Student: The target is a bacterial transcriptional regulator: MARIRKALPHVPAERTLKVISGRWKVFILYYLRREPHRLSALRKIVPAVSTKVLVQQLRELEEHGIVKREVFAEVPPRVEYSLTRLGTTLGPLLDELCSWGKRHADAVAD

The starting nanobody is: EVQLVESGGGVVQPGGSLRLSCVASRIIPSIEYMAWYRQTPGNQRDWLATISPDDFLSYADSVKGRFTVSRDNAKNTVYLQMNSLRPEDTALYYCRDLYDGYWGQGTLVTVSS

Here is the predicted structure of the unmutated complex.
Amino acid sequence: MARIRKALPHVPAERTLKVISGRWKVFILYYLRREPHRLSALRKIVPAVSTKVLVQQLRELEEHGIVKREVFAEVPPRVEYSLTRLGTTLGPLLDELCSWGKRHADAVAD
Amino acid sequence: EVQLVESGGGVVQPGGSLRLSCVASRIIPSIEYMAWYRQTPGNQRDWLATISPDDFLSYADSVKGRFTVSRDNAKNTVYLQMNSLRPEDTALYYCRDLYDGYWGQGTLVTVSS
């Protein structure tokens, strides 16, 4: 694979894509926008994904500062995932992505 | 310390209406990301509605079309307007700050003849 010898043009959307790319992240963000969820609830929402993959997706979102993980002192301990303040700013973007996908469902190849 | 205080609950007949209020203290940085829940005895709290920072509204199917969430930033208050109330809406109603996870103490709504 040939290496690019000069830097790519600055397109800020690339930064956004690094954060939200991947099939499962859009679903995770959509449902976390409604309310915080435990891992078990997220599993029910996206049942096709393995627990290992789901945890990895959540970790990546956490590393980007989009999702936070909280442990509540209960018996047994309760772990919840939720959107950060930065994470909630993605809401309008997700809405526009969904709107575009819906409008062009017949035109875009699978 | 109490950061969220719900009020406006009471006894109402089926088909009636109530407006719940959730007043946030100054300790809550903003009321931008808030939700309403309800709970019956022996059950977990059920999510009902969320108002997002961009004023996007989400509702559970069980209340969509009957309940409306809104906010008044000047009063630091979030509202839940409940119309066409049914006996199964009888519950303790809570508001929640979704950024920091604070809960209110709840306000009781009873729907009965």
């Amino acid at each position: 694979m040939a290496r690019i010898r000069k830097a790519l043009p600055h397109v800020p959307a690339e930064r956004t894509l690094k954060v939200i790319s991947g099939r499962w992240k859009v679903f995770i963000l959509y449902y976390l926008r409604r309310e915080p969820h435990r891992l078990s609830a997220l599993r029910k929402i996206v049942p096709a994904v393995s627990t290992k993959v789901l945890v990895q997706q959540l970790r990546e979102l956490e590393e980007h500062g989009i999702v936070k993980r909280e442990v509540f002192a209960e018996v047994p301990p309760r772990v919840e995932y939720s959107l950060t303040r930065l994470g909630t700013t993605l809401g309008p973007l997700l809405d526009e992505l969904c709107s575009w996908g819906k409008r062009h469902a017949d035109a875009v190849a699978d | 310390e109490v950061q969220l205080v719900e009020s406006g609950g009471g006894v109402v007949q089926p088909g009636g209406s109530l407006r719940l209020s959730c007043v946030a203290s100054r300790i809550i940085p903003s009321i931008e990301y808030m939700a309403w829940y309800r709970q019956t005895p022996g059950n977990q709290r059920d999510w009902l509605a969320t108002i997002s920072p961009d004023d996007f509204l989400s509702y559970a199917d069980s209340v969509k079309g009957r309940f409306t969430v809104s906010r008044d930033n000047a009063k630091n208050t979030v509202y839940l307007q409940m119309n066409s109330l049914r006996p199964e809406d009888t519950a303790l109603y809570y508001c929640r700050d979704l950024y920091d996870g604070y809960w209110g103490q709840g306000t009781l709504v009873t729907v009965s003849s």

Where do they meet?

Tutor: The binder's CDR1, CDR2 and framework gather around target Leu32 to Glu35, where a helix becomes a loop. CDR3 reaches target Pro36, strand residues Lys68 and Glu80, and helix residues Arg85 and Thr88. Numbering is sequential along each chain, not an antibody scheme. All structures and outcomes here are computed and would need experimental confirmation.

Student: Does binding rise after Arg96Thr in the binder?

Tutor: No, it is predicted to fall sharply. In CDR3, Arg96 lies against target Pro36 and forms a salt bridge with Glu80. Short, neutral threonine gives no reliable pose, suggesting these contacts outweigh any repulsion from nearby target Arg78.

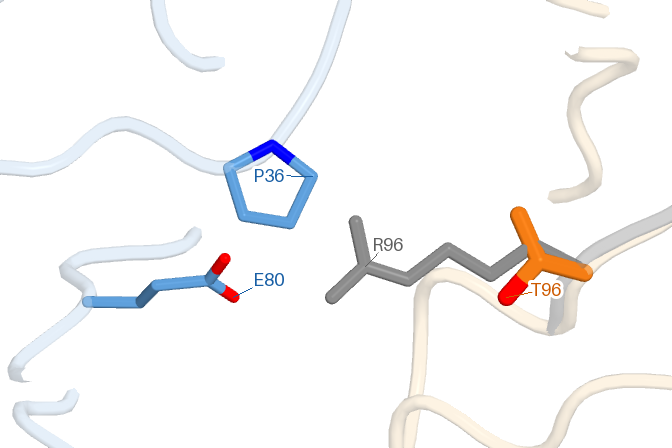
Arg96Thr is overlaid on the earlier pose, old side chain gray, new orange, and target Pro36 and Glu80 blue. Only one of the repeated predictions is pictured each time, with dashes for its possible hydrogen bonds; a bond that most other predictions lack is treated as absent in the text.

Student: How does Ser58Tyr affect the favourability of binding?

Tutor: Predicted favourability goes down. This CDR2 serine only grazes target Arg34, while tyrosine rests against it and hydrogen-bonds to Arg33. The added contacts don't explain the loss.

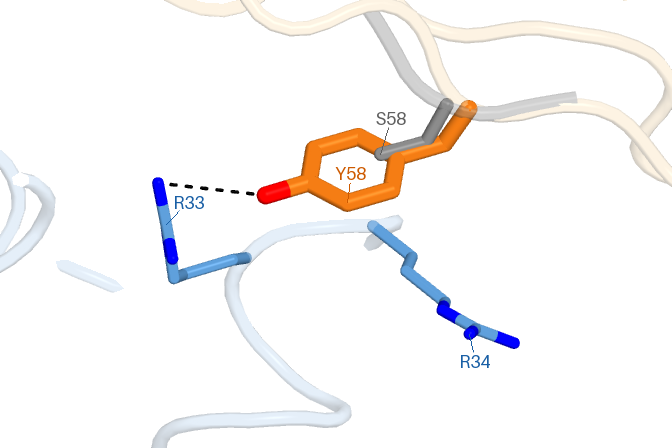
Ser58Tyr is shown with target Arg33 and Arg34.

Student: Is Tyr99His + Asp100Glu a gain or a loss?

Tutor: A large predicted loss, with no dependable pose. In CDR3, Asp100 is peripheral, but Tyr99 packs against target Arg85 and Thr88, hydrogen-bonding to Thr88 and, through its backbone, Lys68. Histidine may fill that space poorly, though this round cannot separate the edits.

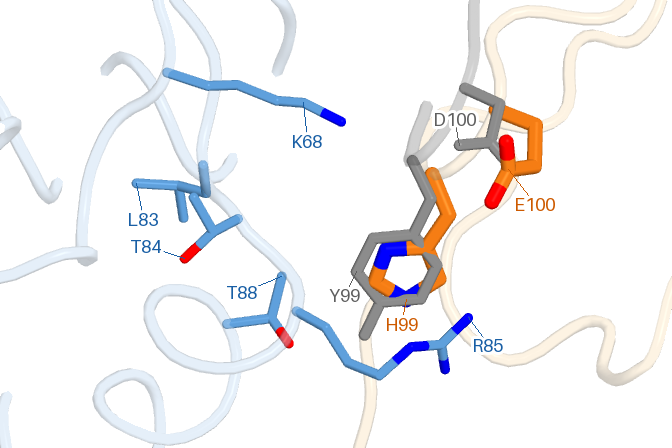
Tyr99His + Asp100Glu appears with target Lys68, Arg85 and Thr88.

Student: Following Pro29Tyr + Phe56His, how does the binder compare?

Tutor: It is predicted to bind better and becomes the working design. CDR1 position 29 loses its faint contact with target Arg85. In CDR2, Phe56 lies against target Arg33 and Asp95; histidine keeps the former contact and hydrogen-bonds to the latter. A polar ring may suit this charged patch, but either edit could be responsible.

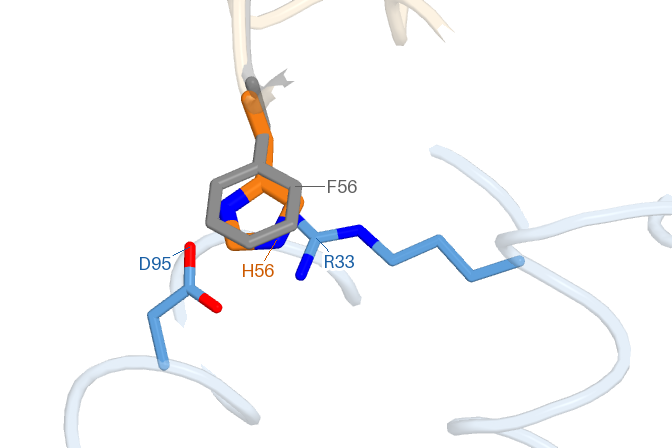
Phe56His is shown with target Arg33 and Asp95.

Student: Does Tyr33Gln + Pro53Thr leave binding intact?

Tutor: No, predicted binding suffers badly, and the pose becomes uncertain. CDR1's Tyr33 hydrogen-bonds to the target backbone at Leu32 and Arg33 and presses against Arg33 and Thr88. CDR2's Pro53 also meets Thr88, so losing either ring could loosen the fit.

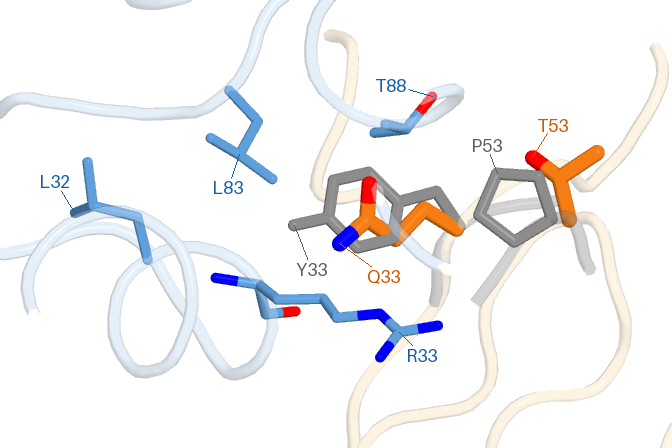
Tyr33Gln + Pro53Thr is overlaid on the earlier pose near target Leu32, Arg33 and Thr88.

Student: Should I prioritize Asp54Ser + Tyr99Lys?

Tutor: No, expected binding falls steeply, without a clear pose. CDR2's Asp54 forms a salt bridge with target Arg33 and touches Pro92, though it sits near like-charged Asp95. Serine removes the charge and lysine removes Tyr99's ring; either could matter.

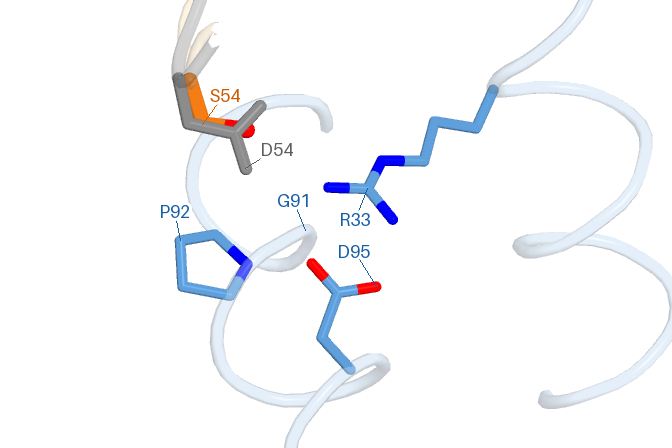
Asp54Ser is overlaid on the earlier pose near target Arg33, Pro92 and Asp95.

Student: Does binding rise after Gly101Gln?

Tutor: Yes, predicted binding rises, and the edit joins the working design. This CDR3 glycine has no lasting contact, whereas glutamine reaches target Phe72. Binder Tyr99 also gains packing against target Thr84, so a broader interface plausibly explains the gain.

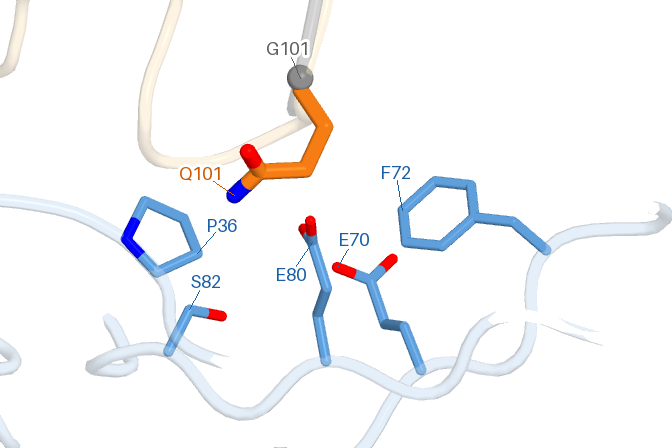
Gly101Gln appears with target Glu70, Phe72 and Glu80.

Student: What does Tyr33Leu do to the favourability of binding?

Tutor: It drops greatly in the prediction, leaving no trustworthy pose. Leucine lacks both the hydroxyl for bonding to the target backbone and the flat ring, so hydrophobicity alone seems insufficient.

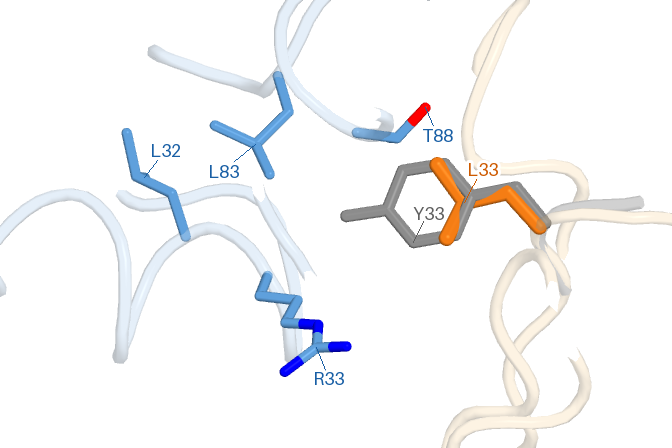
Tyr33Leu is overlaid on the earlier pose near target Leu32, Arg33 and Thr88.

Student: Is His56Arg + Tyr59Asn a gain or a loss?

Tutor: A heavy computed loss, with placement unresolved. His56 rests on target Arg33, while CDR2's Tyr59 only brushes target Arg34. Repulsion between the new arginine and Arg33 is plausible, but the pair doesn't isolate it.

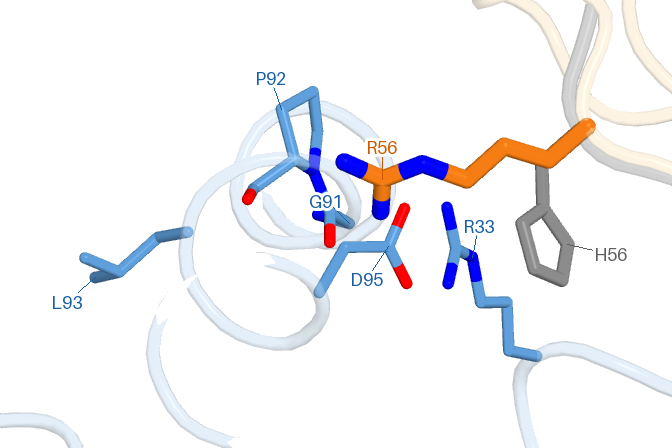
His56Arg is overlaid on the earlier pose near target Arg33 and Asp95.

Student: How does Thr50Tyr + Leu98Asp compare with the working design?

Tutor: It is predicted to bind far worse, with no settled pose. CDR2's Thr50 fits against target Arg34 and hydrogen-bonds to its backbone; CDR3's Leu98 meets target Pro36. Tyrosine may crowd the first spot, and aspartate's charge may suit the nonpolar second poorly.

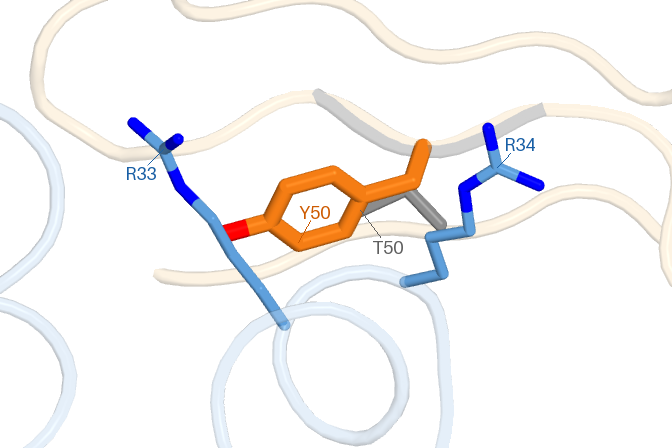
Thr50Tyr is overlaid on the earlier pose near target Arg33 and Arg34.

Student: Does His56Gln leave binding intact?

Tutor: No, it severely impairs modelled binding. Both side chains lie against target Arg33, and histidine's hydrogen bond to target Asp95 is already absent from the working design's model. The contacts leave this drop unexplained.

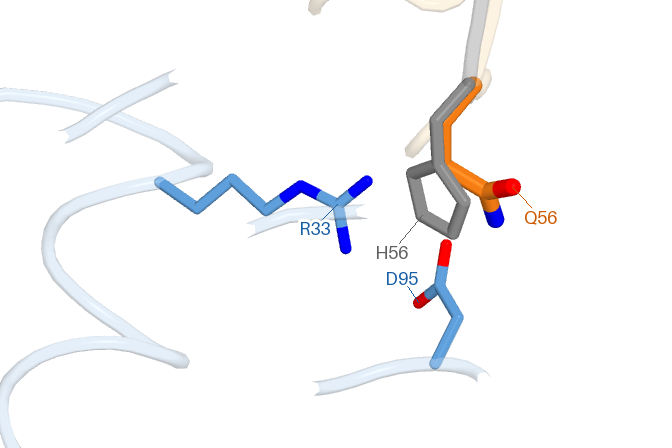
His56Gln is shown with target Arg33 and Asp95.

Student: Should Glu32Asp + Thr50Asn be a priority?

Tutor: No, predicted binding plunges, and the pose is doubtful. CDR1's Glu32 only skims target Arg85, while Thr50 bonds to the backbone of target Arg34. Asparagine may have unsuitable geometry for that bond, though shortening Glu32 could contribute.

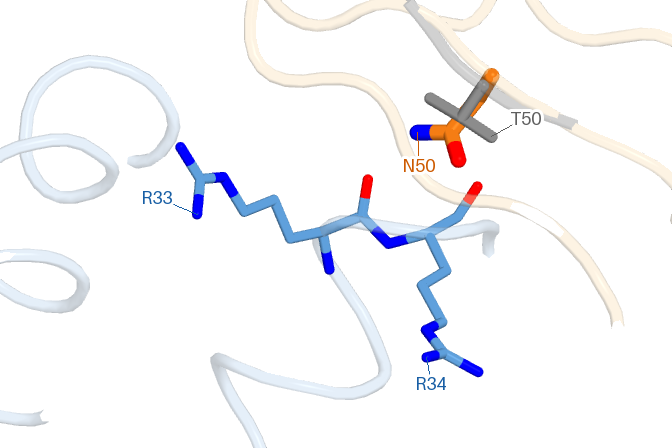
Thr50Asn is overlaid on the earlier pose near target Arg33 and Arg34.

Student: Does Leu98Phe raise binding?

Tutor: No, computed binding falls a long way, with no reliable placement. Leucine fits against target Pro36, where a larger, rigid ring may lack room.

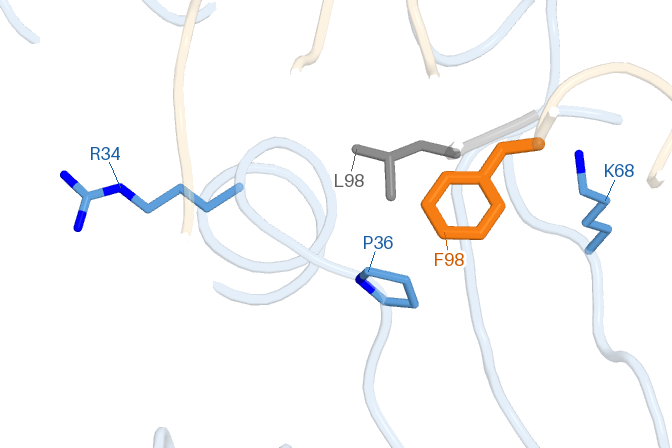
Leu98Phe appears with target Arg34, Pro36 and Lys68.

Student: How does Pro53Ser affect favourability?

Tutor: It is predicted to go down. Proline touches target Thr88, while serine holds no consistent contact. Lost packing or a looser CDR2 could account for it.

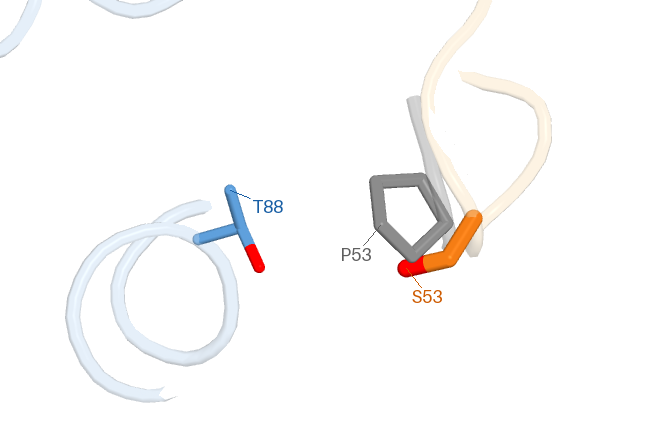
Pro53Ser is shown with target Thr88.

Student: Would you call Tyr33Phe + Arg96His a gain or a loss?

Tutor: A large modelled loss, without a convincing pose. Phenylalanine lacks the hydroxyl for bonding to target Leu32 and Arg33, and histidine is unlikely to keep the salt bridge to target Glu80. Their separate costs are unknown.

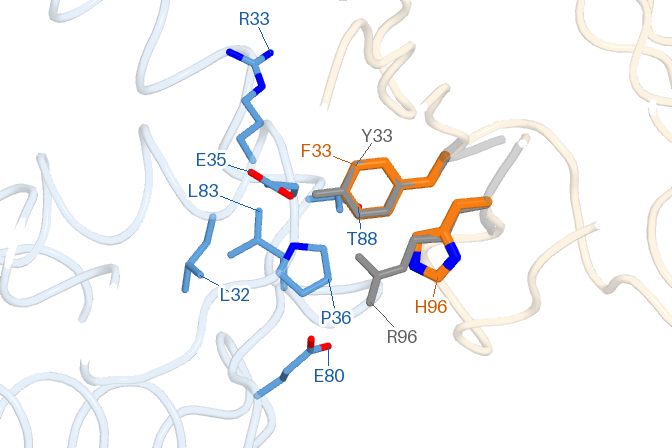
Tyr33Phe + Arg96His is overlaid on the earlier pose near target Leu32, Arg33 and Glu80.

Student: Following Asp100Glu, how does the binder compare?

Tutor: It is predicted to bind comparably, so Asp100 stays. Aspartate grazes target Lys68 and Arg85, and glutamate makes no stable contact. This points to Tyr99His as the likelier cause of that pair's earlier loss.

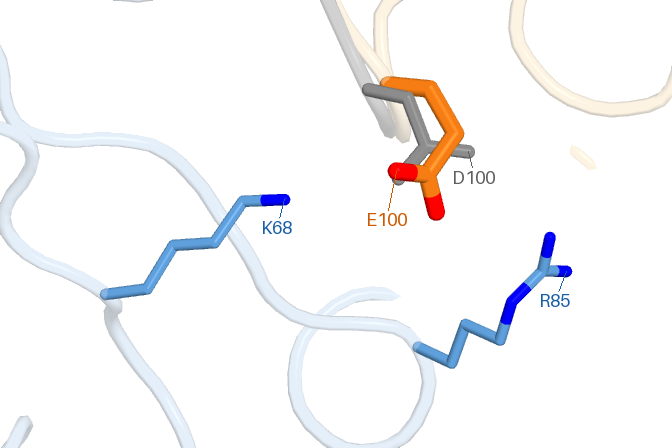
Asp100Glu appears with target Lys68 and Arg85.

Student: Does Tyr99Arg leave binding intact?

Tutor: No, predicted binding is greatly impaired and the pose unclear. Tyrosine nestles against target Thr84, Arg85 and Thr88. Like histidine and lysine, arginine probably cannot reproduce that fit, and its charge may also repel Arg85.

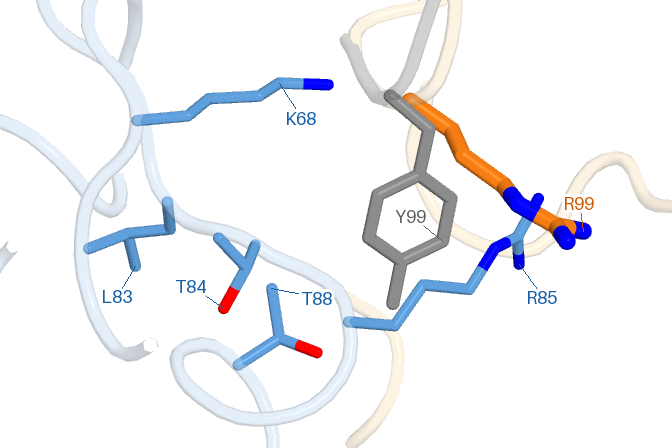
Tyr99Arg is overlaid on the earlier pose near target Thr84, Arg85 and Thr88.

Student: Should I prioritize Ser58Asn?

Tutor: There is no particular reason; expected binding is about unchanged, so serine stays. Asparagine meets target Arg34 more fully but, as with tyrosine, extra contact here brings no predicted benefit.

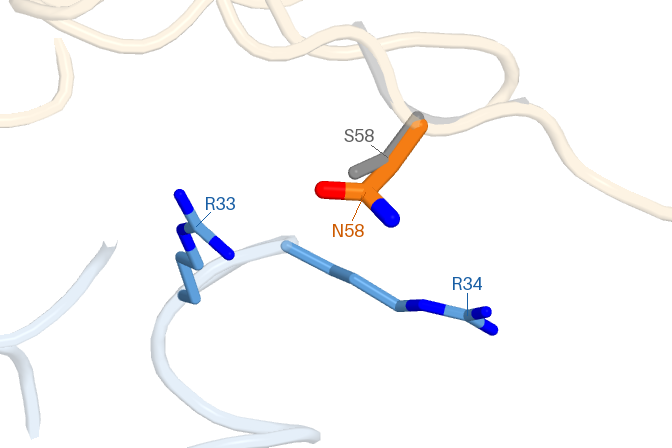
Ser58Asn is shown with target Arg33 and Arg34.

Student: Which design is best overall?

Tutor: The one carrying Pro29Tyr + Phe56His + Gly101Gln. It is predicted to bind far better than the start, with moderate confidence in its interface.

Its sequence is: EVQLVESGGGVVQPGGSLRLSCVASRIIYSIEYMAWYRQTPGNQRDWLATISPDDHLSYADSVKGRFTVSRDNAKNTVYLQMNSLRPEDTALYYCRDLYDQYWGQGTLVTVSS

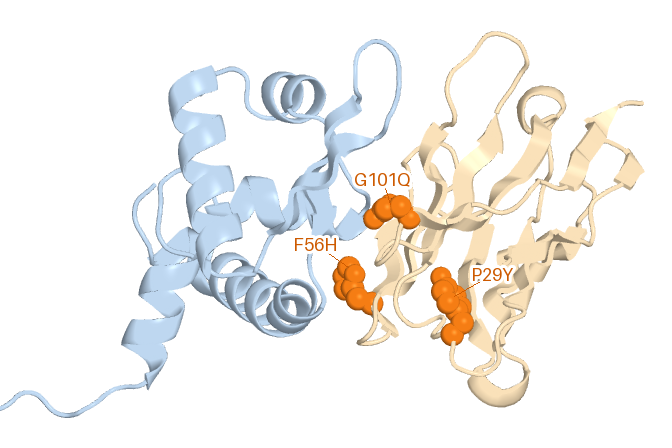
The final complex shows the target pale blue, the binder pale orange and the changed side chains as orange spheres.

Student: What does this target want from a binder?

Tutor: The predictions favour tyrosines at binder positions 33 and 99, combining packing with hydrogen bonds, and Arg96 opposite target Glu80. They also favour Leu98 against target Pro36, Pro53 against Thr88, His56 beside Arg33 and Gln101 reaching Phe72.

Binder Thr50 and Asp54 make polar contacts that look worth keeping, though they change only in paired edits. Framework Tyr37 and Trp47 hydrogen-bond to target Glu35 and Arg34 respectively, but remain untested.

The predictions argue against giving up those two CDR tyrosines or Arg96, placing a bulky ring at binder position 58 or 98, and treating glutamine as a substitute for His56.